A phenylalanine, set in a helix beside an isoleucine and a glutamine, is the landmark of this binding site. It belongs to a putative head-tail connector protein, or possibly one domain of it, and the mostly helical surface around it mixes greasy side chains with charged ones.

The target sequence: MTSEQKKALLVTVKNHLRVTWDEEDEDLISMIDRAIAYFKSVTGADLDFTVEGQARQLLLERCRYVYNRSTEEFENNFRHEIINLQFRVAIDERRERLGKT

The starting binder, a nanobody: QVQLVESGGGSVQAGGSLRLSCAASGNTSSIRTLGWFRQAPGKEREGVAALVKLVDFTYYADSVKGRFTVSLDNAKNTVYLQMNSLKPEDTALYYCAAALTGRILGILEPSLYNYWGQGTQVTVSA

Computed backbone of the complex, before any changes:
Amino acid sequence: MTSEQKKALLVTVKNHLRVTWDEEDEDLISMIDRAIAYFKSVTGADLDFTVEGQARQLLLERCRYVYNRSTEEFENNFRHEIINLQFRVAIDERRERLGKT
Amino acid sequence: QVQLVESGGGSVQAGGSLRLSCAASGNTSSIRTLGWFRQAPGKEREGVAALVKLVDFTYYADSVKGRFTVSLDNAKNTVYLQMNSLKPEDTALYYCAAALTGRILGILEPSLYNYWGQGTQVTVSA
């Protein structure tokens, strides 16, 4: 993810959180980085959070739950969406491998 | 570091049942997937059953589907393999394994797994 893409993602996350001040930007960038790492661990893949879709929406919700100190509740509330993401990653990986051969 | 210790192996006649246990210790919060593997003499290690911890998703090899059930007790950090209707072909050294990823593709492949137990022997006589 480029510096410019990270910057655009920060703006999107701040809008989702309704944060209008800049004083938390470094902390929010760190939170975003940890959320990206979380979804890599859960799916086993590097996801594209720059396009609209399931991964981007789950990233925004993850950030909201972490920001509001509700981290433990995220997995309970988004269990179905997380498993759907895991399956979509598996389907896409299979198609990519078949397309290269 | 994660340590895995299997127990519950033994000898049983065909048609019988056994329940394997695998106690996980160490940094168990890093575990996303737990699997059971087996290796018969002269054969390659093969995946038997797996459970993705977060979403309670289970997957089974065709050879054991309907006969084996994997389950997890989160409070005890212990994964179980209930083996019913055992056949002589099920005779093998059974391994517990843990993966740090929730990746679905290749969930029964040994290369997905980072930590392994020492194994417990299951012997099924005709």
């Amino acid at each position: 993810m480029t510096s410019e893409q990270k910057k655009a993602l920060l703006v999107t996350v701040k809008n989702h959180l309704r944060v209008t001040w800049d004083e938390e930007d470094e902390d929010l960038i760190s939170m975003i980085d940890r959320a990206i790492a979380y979804f890599k661990s859960v799916t086993g893949a590097d996801l594209d959070f720059t396009v609209e879709g399931q991964a981007r929406q789950l990233l925004l919700e993850r950030c909201r739950y972490v920001y509001n100190r509700s981290t433990e509740e995220f997995e309970n509330n988004f269990r179905h969406e997380i498993i759907n993401l895991q399956f979509r990653v598996a389907i896409d990986e299979r198609r990519e491998r078949l397309g290269k051969t | 570091q994660v340590q895995l210790v299997e127990s519950g192996g033994g000898s049983v006649q065909a048609g019988g049942s056994l329940r394997l246990s695998c106690a996980a210790s160490g940094n168990t919060s890093s575990i996303r997937t737990l699997g059971w593997f087996r290796q018969a003499p002269g054969k390659e290690r093969e995946g038997v059953a797996a459970l993705v911890k977060l979403v309670d998703f289970t997957y089974y090899a065709d050879s054991v589907k309907g006969r084996f059930t994997v389950s997890l007790d989160n409070a005890k950090n212990t994964v179980y393999l209930q083996m019913n209707s055992l056949k002589p072909e099920d005779t093998a050294l059974y391994y517990c394994a843990a993966a740090l990823t929730g990746r679905i593709l290749g969930i029964l492949e040994p290369s997905l797994y980072n930590y392994w137990g020492q194994g417990t022997q299951v012997t099924v006589s005709a």

Every structure here was computed, as was every verdict on whether a change helped, hurt or left binding alone. Numbering runs sequentially along each chain, with no antibody scheme. Substitutions are always in the binder, their contact partners are in the target, and each candidate was built from and compared with the best design so far.

We began in CDR1 with Arg32 to Ser. The arginine had hydrogen-bonded to the target's Ser41 and lain against both it and Val42. This candidate was predicted to bind far more weakly. No reliable pose emerged, and serine was probably too small to cover that patch.

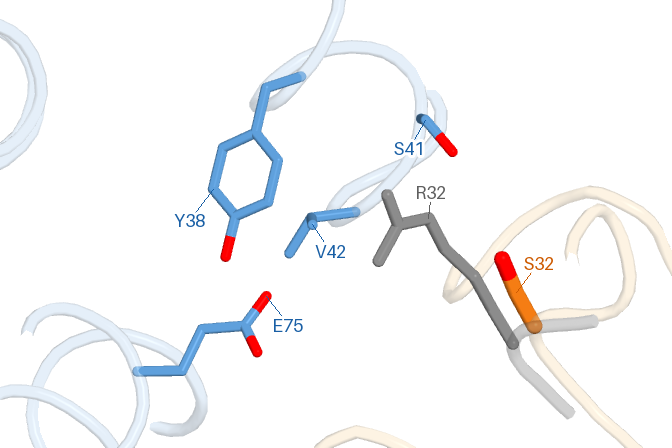
Arg32 to Ser near target Tyr38, Ser41, Val42 and Glu75, with the old side chain gray, the new one orange and target residues blue. Each close-up shows one of several predicted models, with close polar atoms joined by dashes; the discussion ignores those that don't recur across predictions.

Next came Arg32 to Thr, Val55 to Tyr and Arg103 to Leu. Besides the Ser41 patch, these touched CDR2, where Val55 rested on Arg79 and Ile83, and CDR3, where Arg103 formed a salt bridge with Glu93. Predicted affinity was much lower. With three changes and no trustworthy pose, the blame could not be divided.

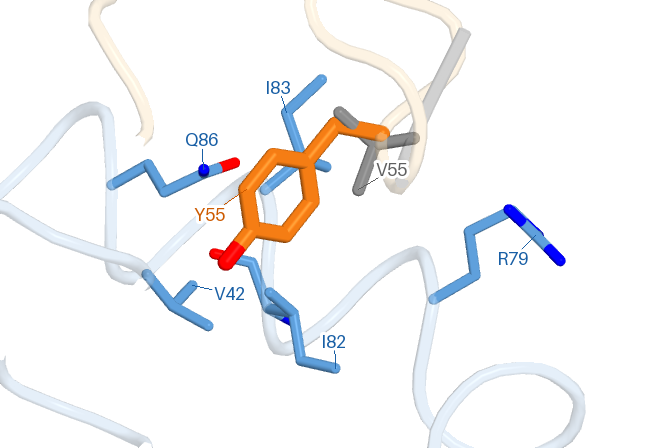
Val55 to Tyr, overlaid on the earlier pose, near target Arg79, Ile82 and Ile83.

Another candidate combined Arg32 to Glu, Phe57 to Tyr and Thr101 to Asn. Phe57 had packed against Ile83 and Phe87, while Thr101, like Arg32, had hydrogen-bonded to Ser41, in its case to the backbone. The modelled interface deteriorated sharply. The binder's placement became uncertain, perhaps because two partners of Ser41 changed at once.

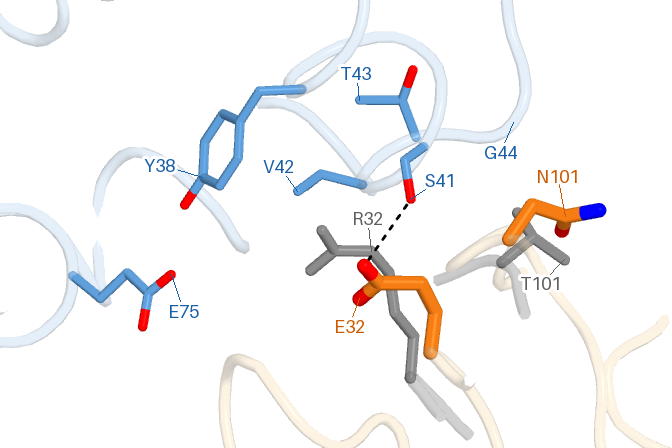
Arg32 to Glu and Thr101 to Asn around target Ser41, Val42 and Gly44.

Arg32 to His and Thr101 to Leu altered the same partners of Ser41, joined by Val55 to Trp over Arg79 and Ile83. The result was expected to be a much weaker binder. His32 and Leu101 still touched Ser41, but neither hydrogen-bonded to it. Trp55 reached Ile83, Phe87 and Gln86, while the binder's Phe57 lost Ile83, suggesting that the two rings competed for space.

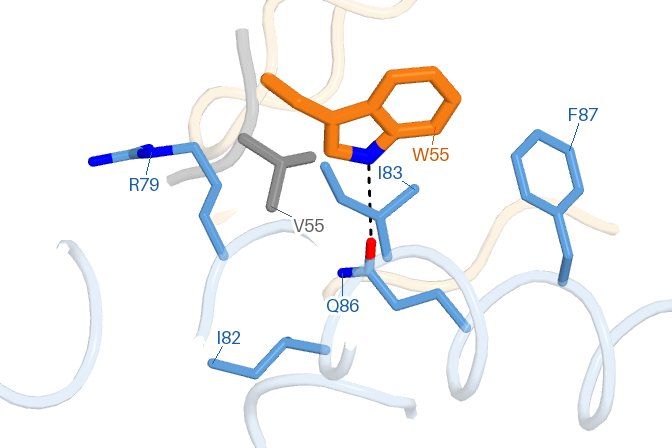
Val55 to Trp among target Arg79, Ile83, Gln86 and Phe87.

Leu54 to Tyr changed a CDR2 residue that sat against Val42, Glu75 and Ile82, with a backbone hydrogen bond to Arg79. Predicted affinity was lower. Tyrosine kept only Glu75 and the backbone bond, and the binder's Leu105 left Arg97. The ring may have been too bulky, a cost not repaid by new salt bridges from Arg32 to the target's Glu75 and from Asp56 to its Arg79.

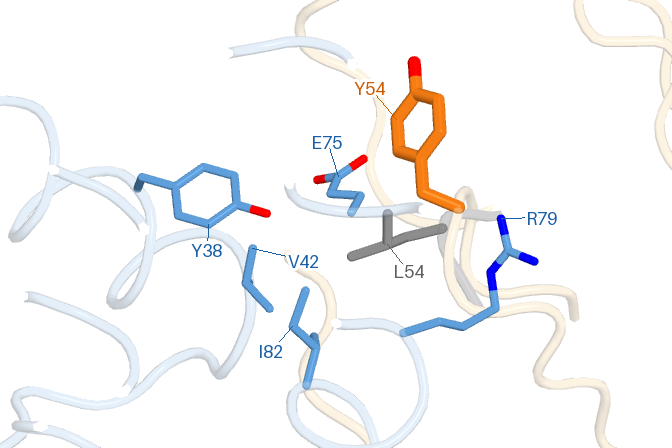
Leu54 to Tyr near target Val42, Glu75, Arg79 and Ile82.

In CDR3, Ile104 to Val shortened a side chain that spanned Gln86, Phe87 and Ala90. This candidate was predicted to bind more weakly. Valine reached only Phe87, so the missing carbon apparently helped fill the space along that helix.

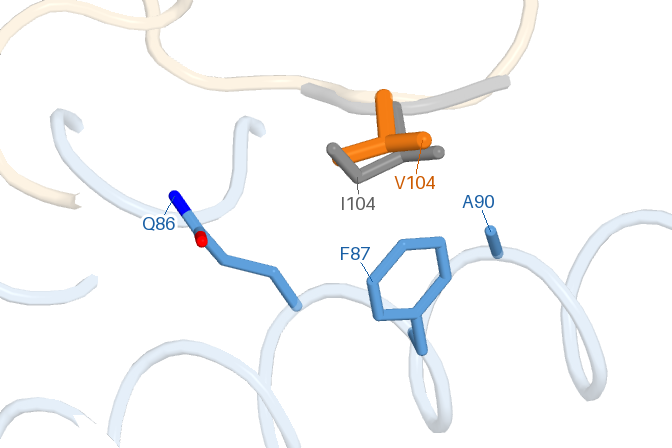
Ile104 to Val beside target Gln86, Phe87 and Ala90.

Leu54 to Asn returned to the leucine lying on Val42, Glu75 and Ile82. The modelled interface improved, making this the best design so far. Asparagine gave up the greasy contacts but kept the backbone bond to Arg79 and hydrogen-bonded to Glu75. The binder's Arg32 also paired with Glu75, but that had happened with tyrosine too. The likelier advantage was a compact amide able to donate a hydrogen bond to the carboxylate.

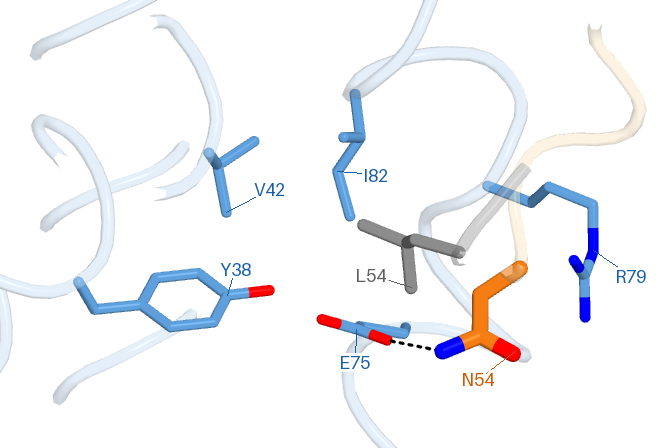
Leu54 to Asn near target Val42, Glu75, Arg79 and Ile82.

With Asn54 in place, Phe57 to Glu put an acid where a ring had covered Ile83 and Phe87. The candidate was expected to be a weaker binder. Glutamate turned to Arg79 and formed a salt bridge, while the binder's Asn54 lost its backbone bond to that arginine. An exposed ion pair seemed poor payment for uncovering hydrophobic surface.

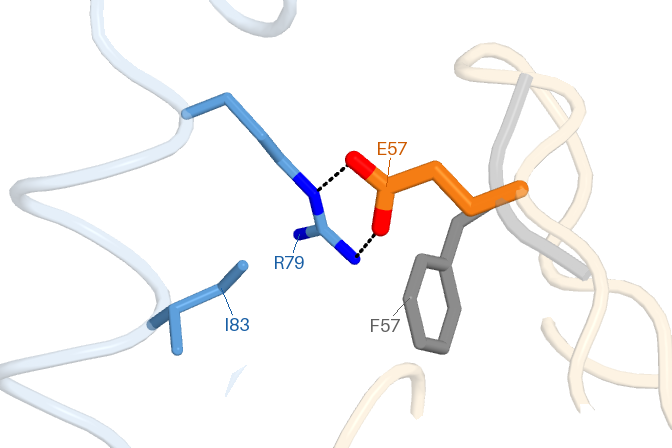
Phe57 to Glu near target Arg79 and Ile83, with the old binder overlaid on the new pose.

Then came Arg32 to Trp, Phe57 to Trp and Ser111 to Glu. By now Arg32 touched Tyr38, Ser41, Val42 and Glu75; Phe57 lay on Ile83 and Phe87, and Ser111 had no stable partner. This combination was predicted to bind more tightly, and all three substitutions were kept.

Trp32 traded the arginine's polar bonds for packing on Tyr38, Val42, Glu75 and Ile82. Trp57 held the phenylalanine's contacts, Glu111 found none, and the binder's Leu100 lost a backbone bond to Ser41. Broader hydrophobic coverage was a plausible reason, although no substitution was tested alone.

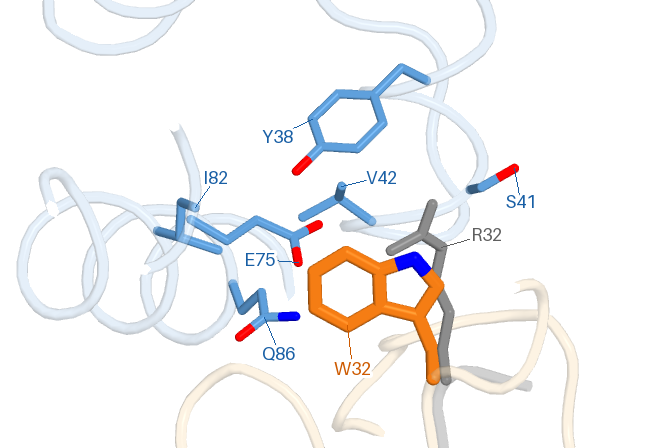
Arg32 to Trp among target Tyr38, Ser41, Val42, Glu75 and Ile82.

Trp57 to Ile exchanged the ring over Ile83 and Phe87 for a smaller, branched side chain. Predicted affinity was lower. Isoleucine touched both residues, but the binder's Ile104 lost Phe87. A broad ring may have supported the neighboring packing better.

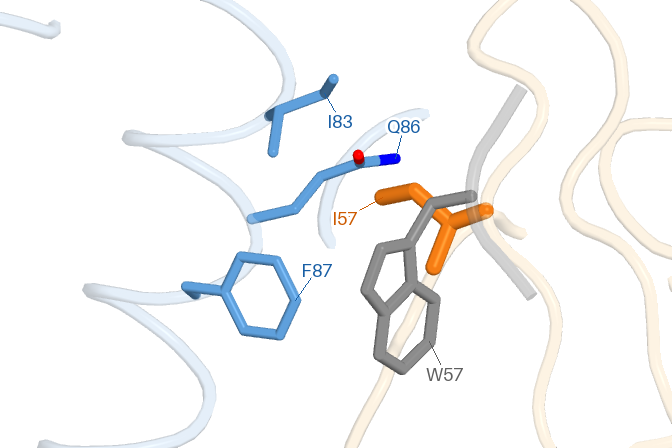
Trp57 to Ile beside target Ile83, Gln86 and Phe87.

Trp32 to Tyr, Val55 to Tyr and Trp57 to Gly followed. The tryptophans had covered the Tyr38 and Phe87 patches, respectively, and the valine lay on Arg79, Ile82 and Ile83. The modelled interface deteriorated badly. No dependable pose remained; stripping the side chain from position 57 while enlarging position 55 could have upset CDR2.

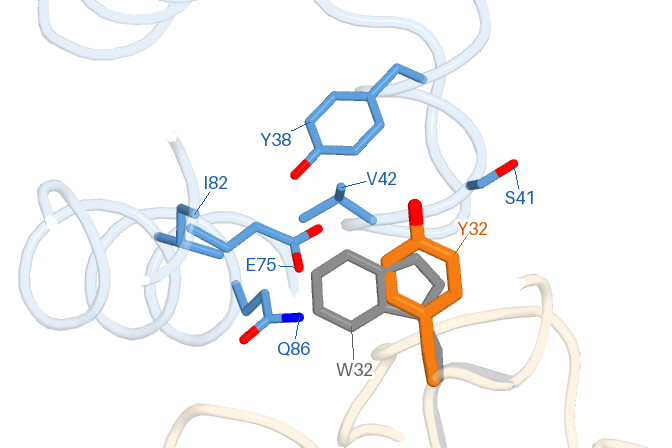
Trp32 to Tyr, overlaid on the earlier pose, near target Tyr38, Val42, Glu75 and Ile82.

Val52 to Ser, Gly106 to Asp and Leu112 to Ser involved the margins: Val52 grazed Gln86, and the others had no lasting contact. The candidate was expected to be a stronger binder and became the best design so far.

Asp106 formed a salt bridge with the target's Arg97, while neither serine made steady contact. Elsewhere, the binder's Trp32 hydrogen-bonded to Ser41, its Trp57 did so to Gln86, and its Asp56 paired with Arg79, although Thr101 lost its bond to Ser41. An acid suited Arg97, which also lay near the binder's positive Arg103, but the gain belonged to the three substitutions together.

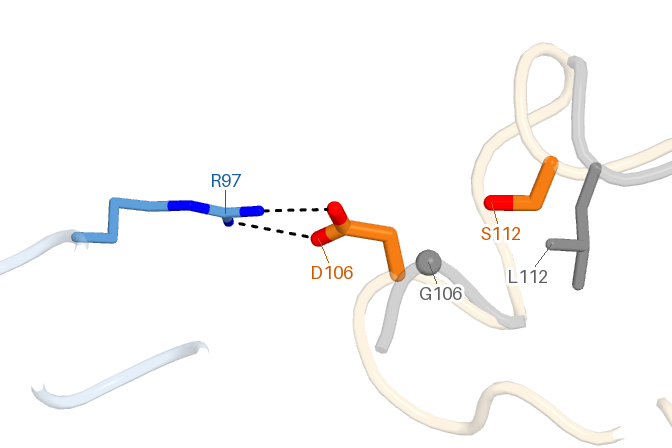
Gly106 to Asp and Leu112 to Ser, shown with target Arg97.

Arg103 to Asn replaced the residue that paired with Glu93 while sitting close to the like charge of Arg97. Predicted affinity was far lower. The pose could no longer be assigned with confidence, suggesting that the long reach and salt bridge had outweighed any repulsion.

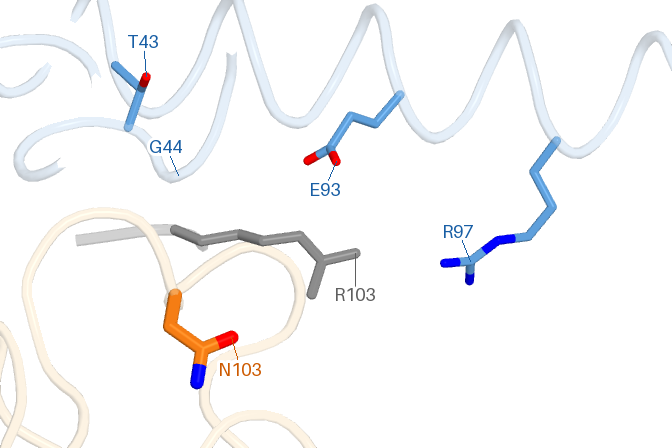
Arg103 to Asn, overlaid on the earlier pose, near target Glu93 and Arg97.

Back in CDR2 came Asn54 to Lys, Val55 to Ile and Trp57 to Val. Asn54 had hydrogen-bonded to Glu75, Val55 rested on Arg79, Ile82 and Ile83, and Trp57 touched Ile83 and bonded to Gln86. This candidate was predicted to bind more weakly. Lysine met Glu75 without forming a salt bridge, and valine kept only Ile83. Ile55 held its packing and added a backbone bond to Arg79, but the binder's Asp56 lost its salt bridge there. The missing polar bonds were a likely cost.

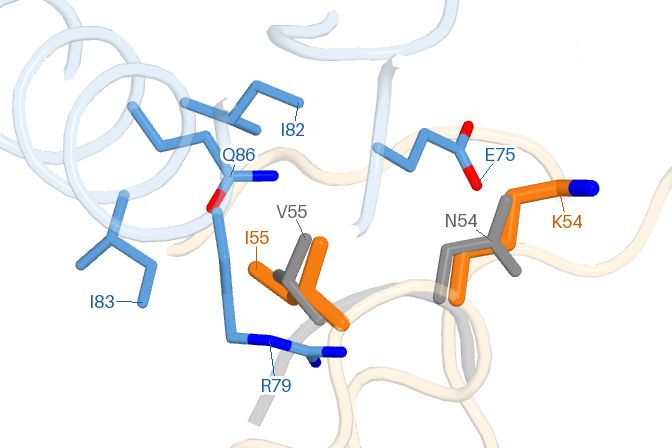
Val55 to Ile and Asn54 to Lys near target Glu75, Arg79, Ile82 and Ile83.

Arg103 to Gly took away the whole side chain facing Glu93. The outcome was expected to be a much weaker binder. Again there was no convincing pose, consistent with the arginine anchoring CDR3, though glycine might also have loosened the loop.

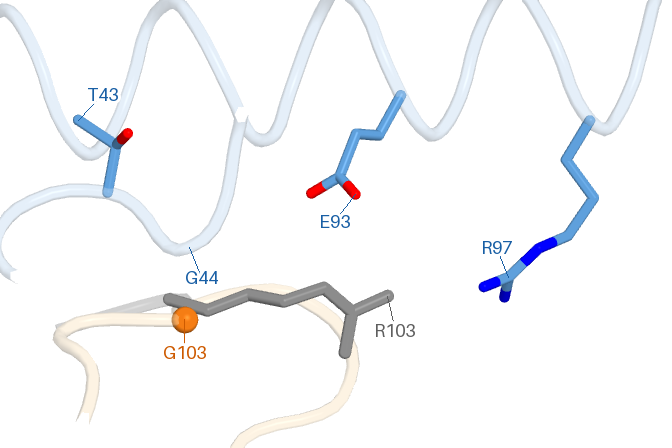
Arg103 to Gly, overlaid on the earlier pose, near target Glu93 and Arg97.

Val55 to Gln, Thr101 to Gln and Leu105 to His changed three packing residues. Val55 covered Arg79, Ile82 and Ile83; Thr101 lay against Ser41 and Gly44; Leu105 stretched across Ala90, Glu93, Arg94 and Arg97. The modelled interface deteriorated severely, leaving no reliable pose. Polar groups may have suited the greasy spots poorly, since even charged residues offer carbon stalks for a leucine to pack against.

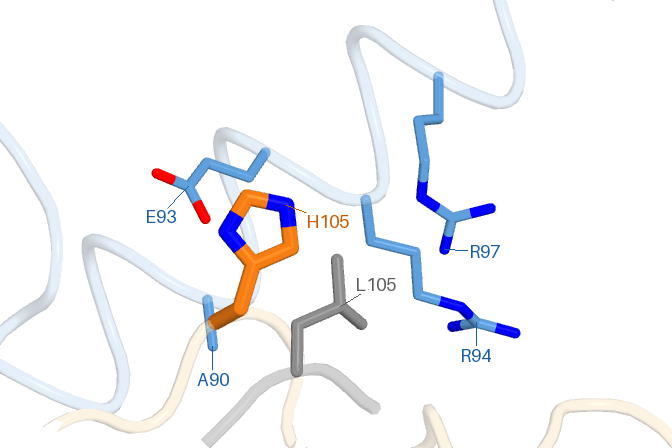
Leu105 to His beside target Ala90, Glu93, Arg94 and Arg97.

Asp56 to Glu, Arg103 to Thr and Ile104 to Thr altered the salt bridges to Arg79 and Glu93 and the packing on Gln86, Phe87 and Ala90, in that order. Predicted affinity was much lower, with the pose unresolved. Earlier single substitutions made positions 103 and 104 the suspects, so little could be learned about Glu56.

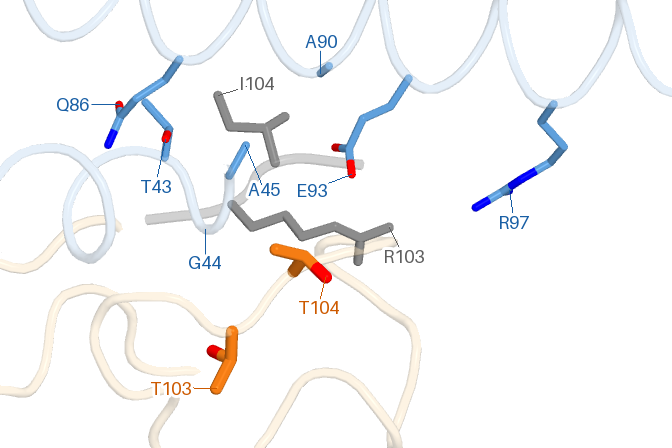
Ile104 to Thr and Arg103 to Thr, overlaid on the earlier pose, near target Gln86, Ala90, Glu93 and Arg97.

Another combination was Trp32 to Phe, Thr101 to Ser and Arg103 to Phe. Trp32 had packed on Tyr38, Val42 and Glu75 and bonded to Ser41, Thr101 touched Ser41 and Gly44, and Arg103 paired with Glu93. It was predicted to bind far more weakly, and no credible pose was found. Losing Arg103 could have been enough, although phenylalanine also lacks tryptophan's hydrogen-bond donor.

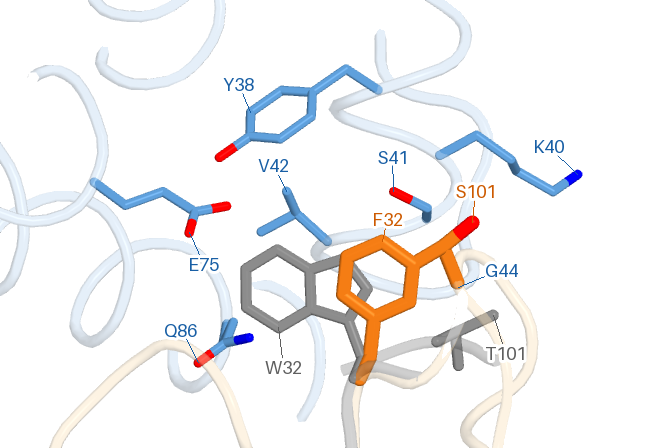
Trp32 to Phe and Thr101 to Ser, overlaid on the earlier pose, near target Tyr38, Ser41, Val42 and Gly44.

Val55 to Leu lengthened the side chain on Arg79, Ile82 and Ile83. Predicted affinity was essentially unchanged, and valine stayed. Leucine kept both isoleucines and met Arg79 through a backbone hydrogen bond, while the binder's Trp32 lost Glu75 and its Thr101 lost Ser41. Either modest aliphatic residue seemed to fit.

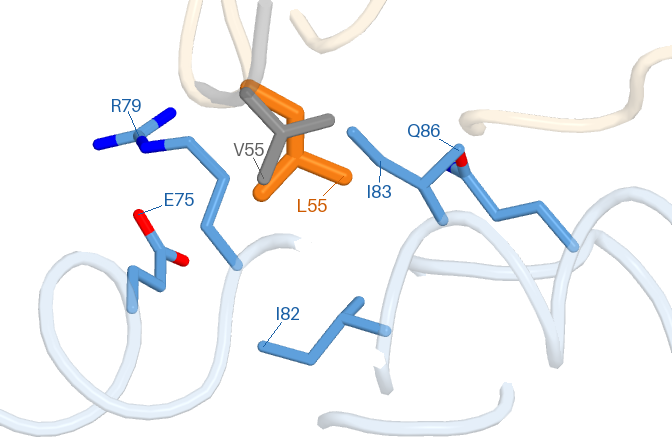
Val55 to Leu near target Arg79, Ile82 and Ile83.

The best design overall therefore carried Trp32, Ser52, Asn54, Trp57, Asp106, Glu111 and Ser112. It had a confidently modelled interface and was predicted to bind far more tightly than the starting nanobody.

Its sequence: QVQLVESGGGSVQAGGSLRLSCAASGNTSSIWTLGWFRQAPGKEREGVAALSKNVDWTYYADSVKGRFTVSLDNAKNTVYLQMNSLKPEDTALYYCAAALTGRILDILEPESYNYWGQGTQVTVSA

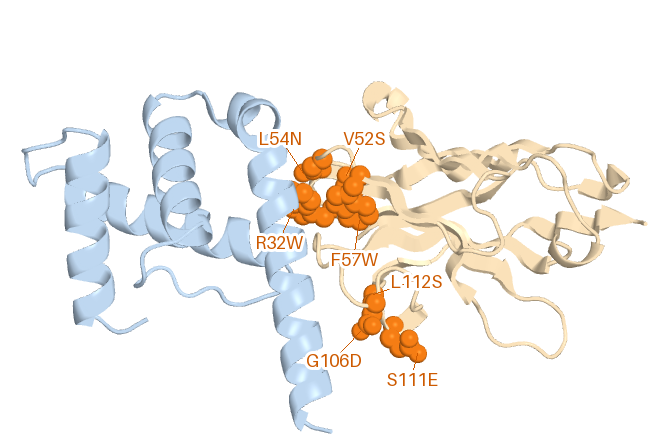
The final complex, with the target pale blue, the binder pale orange and side chains that differ from the start as orange spheres.

So what does this target want? The predictions favor hydrophobic coverage bordered by well-placed polar partners. In CDR1, that means a large side chain at 32, with tryptophan covering the target's Tyr38, Ser41 and Val42. In CDR2, it means a compact hydrogen-bond donor at 54 for Glu75, valine or leucine at 55 for Ile82 and Ile83, and a broad aromatic at 57 over Ile83. In CDR3, it means arginine at 103 for Glu93 and isoleucine at 104 against Gln86, Phe87 and Ala90.

The favored design also keeps Leu105 along that helix and Gly102, whose backbone bonds to Ser41, Val42 and Gln86. Its acids at 56 and 106 face Arg79 and Arg97, though their separate worth was not established.

The predictions argue most strongly against replacing Arg103 or putting a small residue at 32. They also discourage a bulky ring at 54, a shorter side chain at 104, an acid or aliphatic residue at 57 and, on evidence from combinations alone, an aromatic at 55.